Our target is the RNA 2',3'-cyclic phosphodiesterase of Aquifex aeolicus. The site spreads across several strands, their neighboring loops and part of a helix, mixing hydrophobic side chains with many arginines and lysines.

The target sequence: MKVVRAFVGFFTSKSINEVAERIKKEVDLKIMGKWVEPQNVHMTLQFLGDITEAQAIEVIKNLQEISKKNIPFRIKYKGLGVFPDVKRPRVLWIGVSEGANKLTNLAKEVARLNAKKGIIPKNSKNFVPHVTICRIKSYDRKTLNELLRKYRTVEFGEDEVNKIALISSTLTSVGPIYTVVEEFYLGG

The starting binder, a nanobody: QVQLVESGGGMVQPGGSLRLSCAASGDTFSYYDMSWVRRAPGKGPEWVSTIDPSGDYTYYADSVKGRFTISRDNAKNTLYLQMNSLKPEDTALYYCARDMAEWGFLQDYDHWGQGTQVTVSS

Co-folded model of the target and the binder:
């Protein structure tokens, strides 16, 4: 049975999509890695890992149900952070201020429905709403610390969360290729 | 199901070298970050090193930088850790783990091996 690497989420609006390029230019090679291209900037609600076509069909049915029960809501993008932590920065990301709780609740609902079908094992950690902008390869620690401090209170933009999608990813030598398998508009 | 099996541990003298291997089952090994984590007697787990799916991005704990080298062979579904200049404090049970931190699951590993023992003593 063939499997694909997939997640549930949505691509971000134009107001946020170019932040990665702006930050990359600002740090001027003192933080190096794979900076996310505008068309790939996205919010992940649930990483699914490896799923079969049968599992994808069940996820799609669950997303359709969820979309009918939820109305669109606003989120504001604020601040920068790193995963897993500042001592071991591997991923640089943009955080969410307004709407973070609604995103977390939506992610919990997605996970609950998919778990009923045995699709995703339980995660050991709380979900953190975030938008990845760089997979860090190397960095100057002073530059990174200053960047995180500088942007701690900066708002980068906002989005209306009005759809959710099943998105598959294919890793290539030049980075991931994301394909929307199915999407649903929130509308209640 | 993913299964991870470590091997290559043993006893060595300080200054010695060992190469650990981790064989992964299934056809999705190449999709994931992979990590080495170690557990010394009486201590909690300590992250050692991580490598991304392509092999181009490697990360090391400060305690092992310059001495350990992580690598992977995606065609063989195998993760490696070359350990040089070993010290008594490197004595531990070494696990390979599939790393999930990229998706906001801080320090989460969703699959672990059983571990291979490394003992560094004179």
């Amino acid at each position: 049975m063939k499997v694909v690497r997939a997640f549930v989420g949505f691509f971000t609006s134009k107001s946020i999509n170019e932040v990665a390029e702006r930050i990359k230019k600002e740090v001027d090679l003192k933080i190096m890695g794979k900076w996310v291209e505008p068309q790939n900037v996205h919010m992940t609600l649930q990483f699914l890992g490896d799923i079969t076509e049968a599992q994808a069909i069940e996820v799609i049915k669950n997303l359709q149900e969820i979309s009918k029960k939820n109305i669109p809501f606003r989120i504001k993008y604020k601040g920068l952070g790193v995963f897993p932590d500042v001592k071991r920065p591997r991923v640089l990301w943009i955080g969410v201020s307004e709407g973070a709780n609604k995103l977390t609740n939506l992610a919990k609902e997605v996970a609950r429905l998919n778990a009923k079908k045995g699709i995703i094992p339980k995660n050991s950690k709380n979900f953190v709403p975030h938008v990845t902008i760089c997979r860090i390869k190397s960095y100057d620690r002073k530059t990174l610390n200053e960047l995180l401090r500088k942007y701690r209170t900066v708002e980068f933009g906002e989005d209306e969360v009005n759809k959710i999608a099943l998105i598959s990813s294919t890793l290539t030598s030049v980075g991931p290729i994301y394909t929307v398998v199915e999407e649903f508009y929130l509308g209640g | 199901q993913v299964q991870l099996v470590e091997s290559g541990g043993g006893m060595v003298q300080p200054g010695g070298s060992l190469r650990l291997s981790c064989a992964a089952s299934g056809d999705t090994f190449s999709y994931y970050d992979m990590s080495w984590v170690r557990r010394a007697p009486g201590k909690g787990p300590e992250w050692v090193s991580t490598i991304d799916p392509s092999g181009d991005y490697t990360y090391y704990a400060d305690s092992v930088k310059g001495r350990f080298t992580i690598s992977r062979d995606n065609a063989k579904n195998t993760l490696y850790l070359q350990m040089n200049s070993l010290k008594p404090e490197d004595t531990a049970l070494y696990y390979c783990a599939r790393d999930m931190a990229e998706w906001g699951f801080l320090q989460d590993y969703d699959h672990w091996g059983q571990g291979t023992q490394v003992t560094v003593s004179s």

Numbering runs sequentially along each chain and follows no antibody scheme. Plausible as they may seem, all the structures and binding effects here are computed, not measured. Each step mutates the best binder so far, the incumbent, and is judged against it.

## Step 1: Asp56Tyr and Trp103Val

The predicted outcome of Asp56Tyr with Trp103Val is essentially no change in binding. In CDR2, position 56 loses its backbone hydrogen bond to target Lys137. In CDR3, Trp103 rests on target Phe47, whereas valine meets target Val36, Thr132 and Arg135. The whole binder docks differently, so we learn little about either mutation alone, and we keep neither.

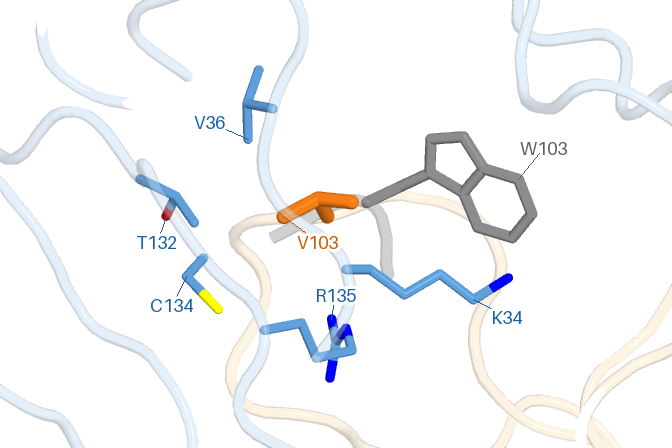
Trp103Val near target Val36, Thr132 and Arg135, with the old binder overlaid on the new pose, the old side chain gray, the new one orange and target residues blue. Each close-up shows one of several predicted models, with close polar atoms joined by dashes; the description keeps to bonds found in a majority of the models.

## Step 2: Asp33Tyr

The Asp33Tyr variant is one to drop, with weaker predicted binding. This CDR1 aspartate forms salt bridges with target Arg90 and Arg135. Tyrosine manages only a hydrogen bond to Arg135, and the pose shifts. These arginines probably favor a negatively charged partner.

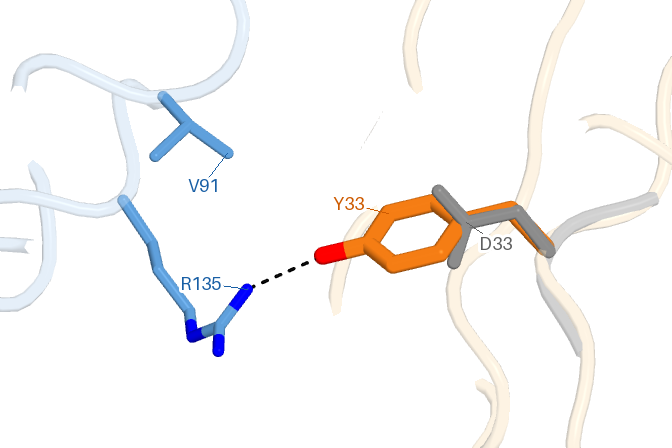
Asp33Tyr beside target Val91 and Arg135, with the old binder overlaid on the new pose.

## Step 3: Trp103Tyr

The Trp103Tyr form is expected to grip the target about as tightly as the incumbent. Either ring lies against target Phe47, which suggests that tyrosine can do tryptophan's job here. The starting design stays.

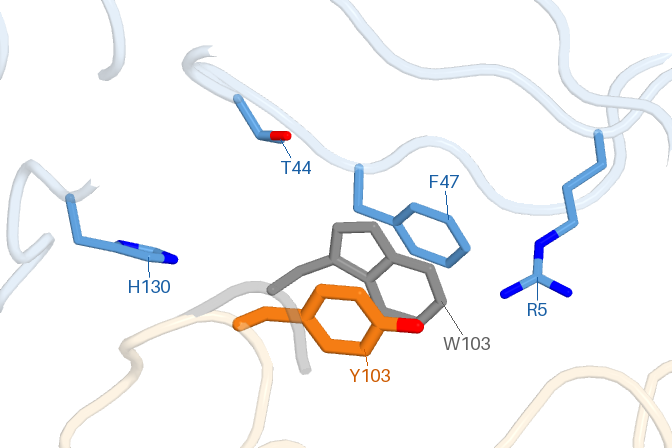
Trp103Tyr among target Arg5, Thr44, Phe47 and His130.

## Step 4: Asp27Phe and Trp103Tyr

Let's talk about Asp27Phe with Trp103Tyr. The pair helps predicted binding, and both mutations enter the incumbent. Binder Tyr103 stays on target Phe47 and now hydrogen-bonds to target Arg5. In CDR1, Asp27 only grazes target Val3, and its replacement only grazes target Asp50.

Since Trp103Tyr alone is neutral, Asp27Phe appears to matter, by itself or in partnership. Its own faint contacts don't explain how.

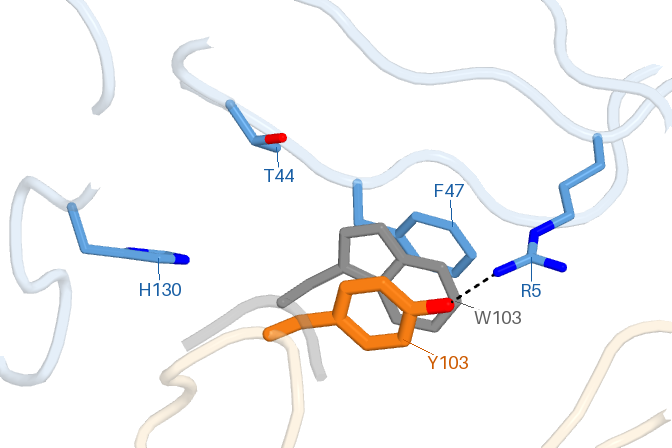
Trp103Tyr in the double mutant, with target Arg5, Phe47 and His130.

## Step 5: Asp56Trp

The Asp56Trp variant's modelled engagement with the target fades, so we discard it. The aspartate just brushes target Lys137, and tryptophan finds no lasting partner. Next door, binder Tyr57 loses its hydrogen bond to the backbone of target Lys34, so the cost may be indirect.

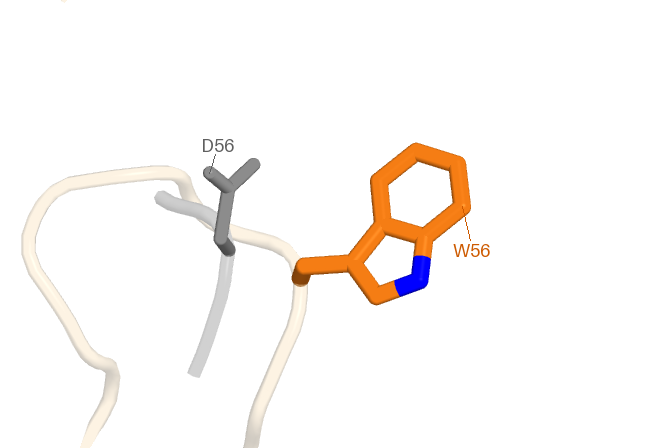
Asp56Trp, with no target residue near enough to draw.

## Step 6: Leu106Ser

For Leu106Ser, the computed result is about the same binding. This CDR3 leucine leans on target Asn123, while serine merely skims target Pro84 and Asn126. The leucine's contact seems dispensable, but with nothing gained, the incumbent stands.

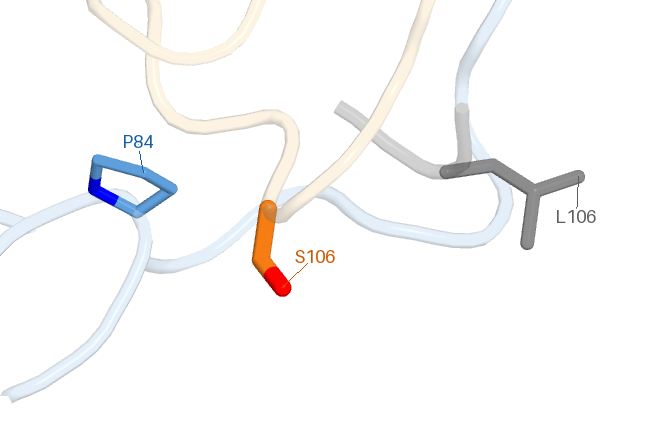
Leu106Ser near target Pro84, with the old binder overlaid on the new pose.

## Step 7: Tyr59Glu

The Tyr59Glu variant goes out: it is predicted to bind far worse. In CDR2, Tyr59 lies against target Arg90 and hydrogen-bonds to the backbone of target Ile136. Glutamate trades both for a salt bridge with target Arg88, and the pose moves. Even on this basic surface, a complementary charge apparently cannot replace a well-seated ring.

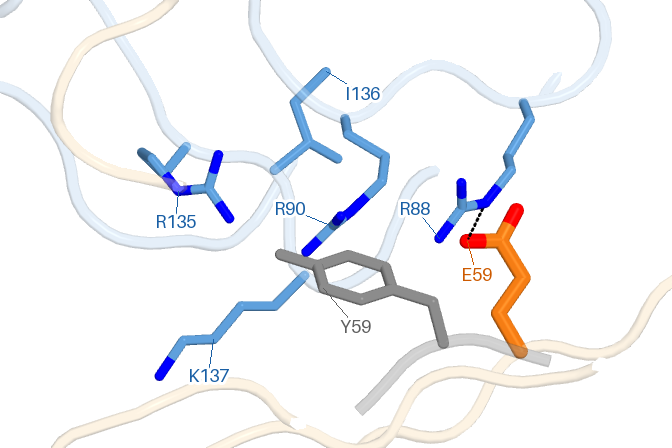
Tyr59Glu with target Arg88, Arg90 and Ile136.

## Step 8: Leu106Gly

The Leu106Gly form is predicted to grip the target far more tightly, and it becomes the incumbent. Glycine gives up the packing against target Asn123 and hardly reaches target Asn126. Elsewhere, binder Thr28 settles against target Asp50, and binder Tyr32 against target Phe47 and Gly49.

Glycine may let the loop sit more comfortably. However, serine gains some of the same distant contacts without benefit, so they don't account for an effect this large.

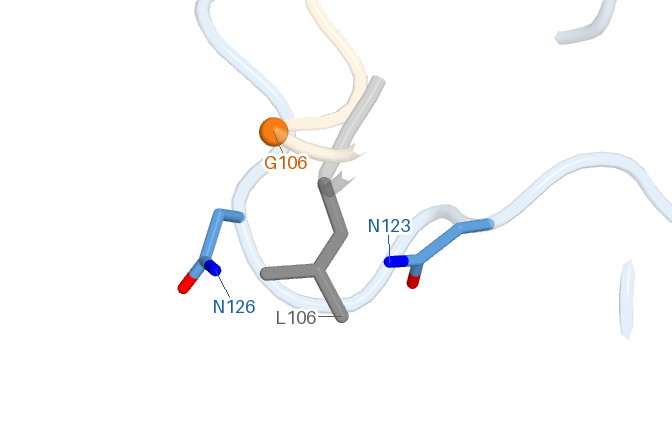
Leu106Gly beside target Asn123 and Asn126.

## Step 9: Tyr32Gln

Let's turn to Tyr32Gln. It badly hurts predicted binding, so tyrosine stays. This CDR1 ring covers target Phe47, Gly49 and Asp50, and hydrogen-bonds to both the backbone and side chain of that aspartate. Glutamine makes only glancing contact with target Arg5. It can form hydrogen bonds too, but presumably lacks the reach and broad face this patch needs.

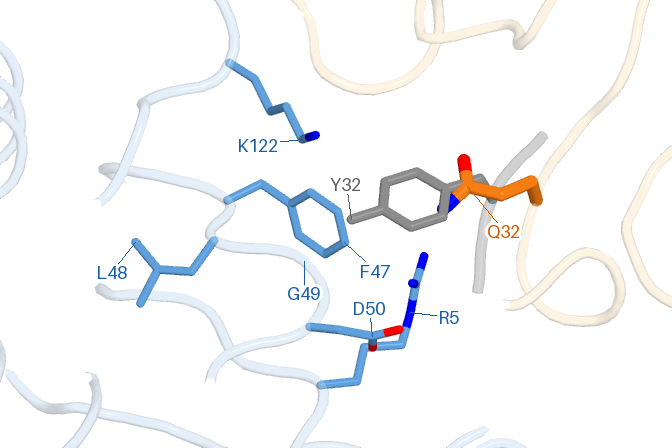
Tyr32Gln with target Arg5, Phe47, Gly49 and Asp50.

## Step 10: Tyr103Leu

With Tyr103Leu, engagement is expected to weaken, and we leave the mutation behind. Leucine still touches target Phe47, but it has no hydroxyl to bond with target Arg5. Hydrophobic contact alone seems a poor substitute for a polar aromatic side chain in this pose.

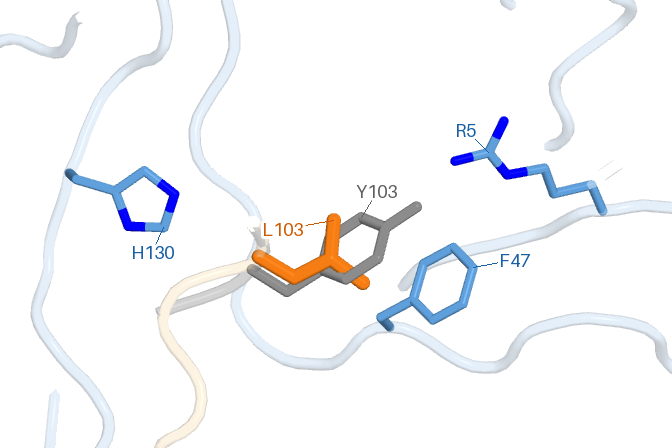
Tyr103Leu among target Arg5, Phe47 and His130.

## Step 11: Phe105Trp

The predicted outcome of Phe105Trp is improved binding, and we carry it forward. In CDR3, the phenylalanine sits against target Leu45, Gln46 and Phe127. Tryptophan keeps Phe127 and reaches target Asn123, along with Ala107, Lys108 and Ala111 on the target's helix. It also hydrogen-bonds to the backbone of Leu45. The larger ring probably fills this space better, while supplying an NH donor that phenylalanine lacks.

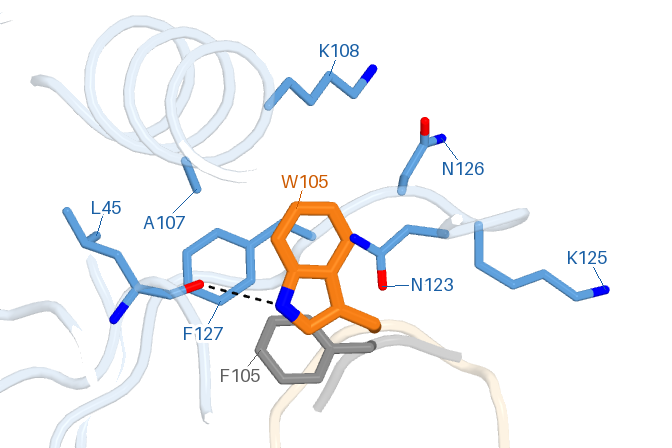
Phe105Trp with target Leu45, Ala107, Lys108, Asn123 and Phe127.

## Step 12: Tyr103Ile

The Tyr103Ile variant is set aside, with far weaker computed binding. Like leucine, isoleucine keeps target Phe47 and loses the hydrogen bond to target Arg5. Binder Arg98 also ends up near target Lys122, where like charges may add a penalty. Valine is tolerated here in step 1, but with a second mutation and a different pose.

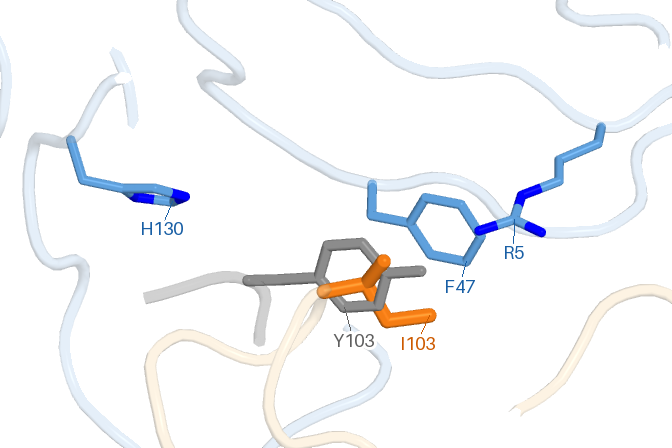
Tyr103Ile among target Arg5, Phe47 and His130.

## Step 13: Tyr31Asp and Glu102Tyr

The form carrying Tyr31Asp and Glu102Tyr has a much looser predicted grip, so we take neither. In CDR1, Tyr31 spreads over target Val3, Val4, Arg5 and Asp50. Aspartate gains a salt bridge to Arg5, but leaves the valines and brings its negative charge close to Asp50. In CDR3, Glu102Tyr preserves contact with target Val91 but reduces a salt bridge with target Arg135 to simple packing. Either mutation, or both, could be responsible.

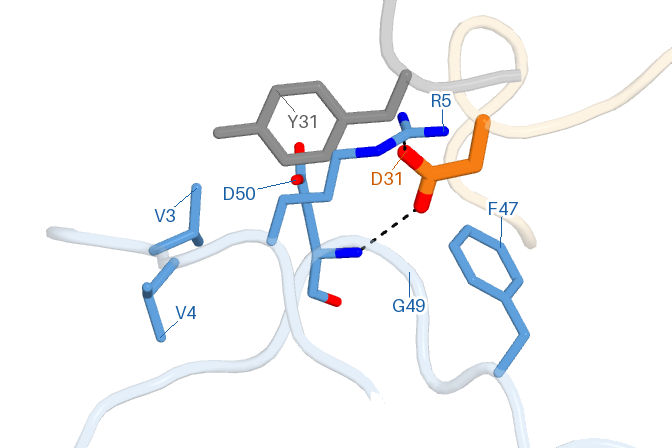
Tyr31Asp with target Val3, Val4, Arg5 and Asp50.

## Step 14: Gly106Asp

Let's consider Gly106Asp. It leaves predicted binding about where it is, and glycine stays. Glycine scarcely meets target Lys125 and Asn126, whereas aspartate hydrogen-bonds to both backbones and to the asparagine's side chain. Perhaps those bonds only repay the cost of stripping water from a charged group.

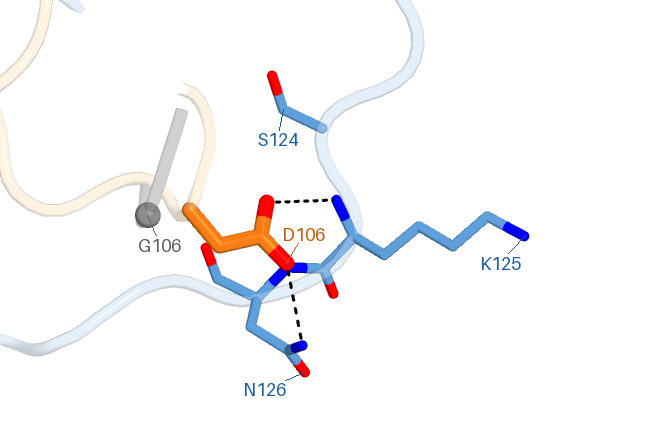
Gly106Asp beside target Ser124, Lys125 and Asn126.

## What the target wants

The best design in the series carries Asp27Phe, Trp103Tyr, Phe105Trp and Leu106Gly, and is predicted to bind far better than the start.

Its sequence: QVQLVESGGGMVQPGGSLRLSCAASGFTFSYYDMSWVRRAPGKGPEWVSTIDPSGDYTYYADSVKGRFTISRDNAKNTLYLQMNSLKPEDTALYYCARDMAEYGWGQDYDHWGQGTQVTVSS

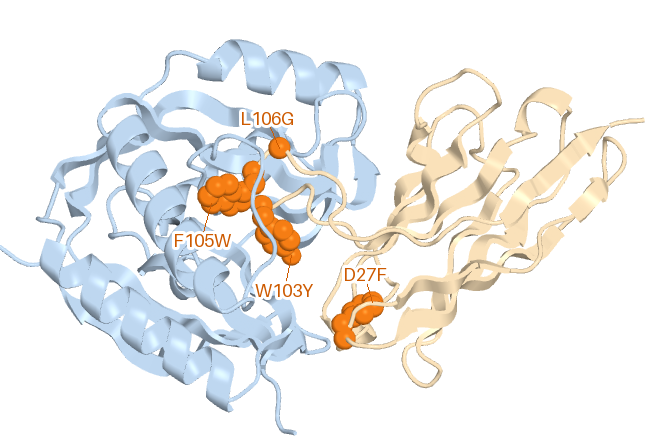
The whole final complex, with the target pale blue, the binder pale orange and side chains that differ from the start as orange spheres.

The predictions favor aromatic binder residues that both pack and hydrogen-bond: Tyr32 at target Phe47 and Asp50, Tyr59 at target Arg90 and Ile136, Tyr103 at target Phe47 and Arg5, and Trp105 between target Leu45 and the helix. They also favor an acid at binder position 33, facing target Arg90. Binder Asp99, Glu102 and Asp108 pair with target arginines too, though none is tested alone.

At binder position 106, glycine is preferred over leucine or serine, and aspartate does about as well as glycine. Binder Phe27 is favored alongside Tyr103, for reasons that remain unclear.

Finally, the predictions argue against tryptophan at binder position 56, leucine or isoleucine at 103, and Tyr31Asp combined with Glu102Tyr. They also strongly disfavor trading the rings at 32 and 59 for the smaller polar side chains tried here, even when a new salt bridge is on offer.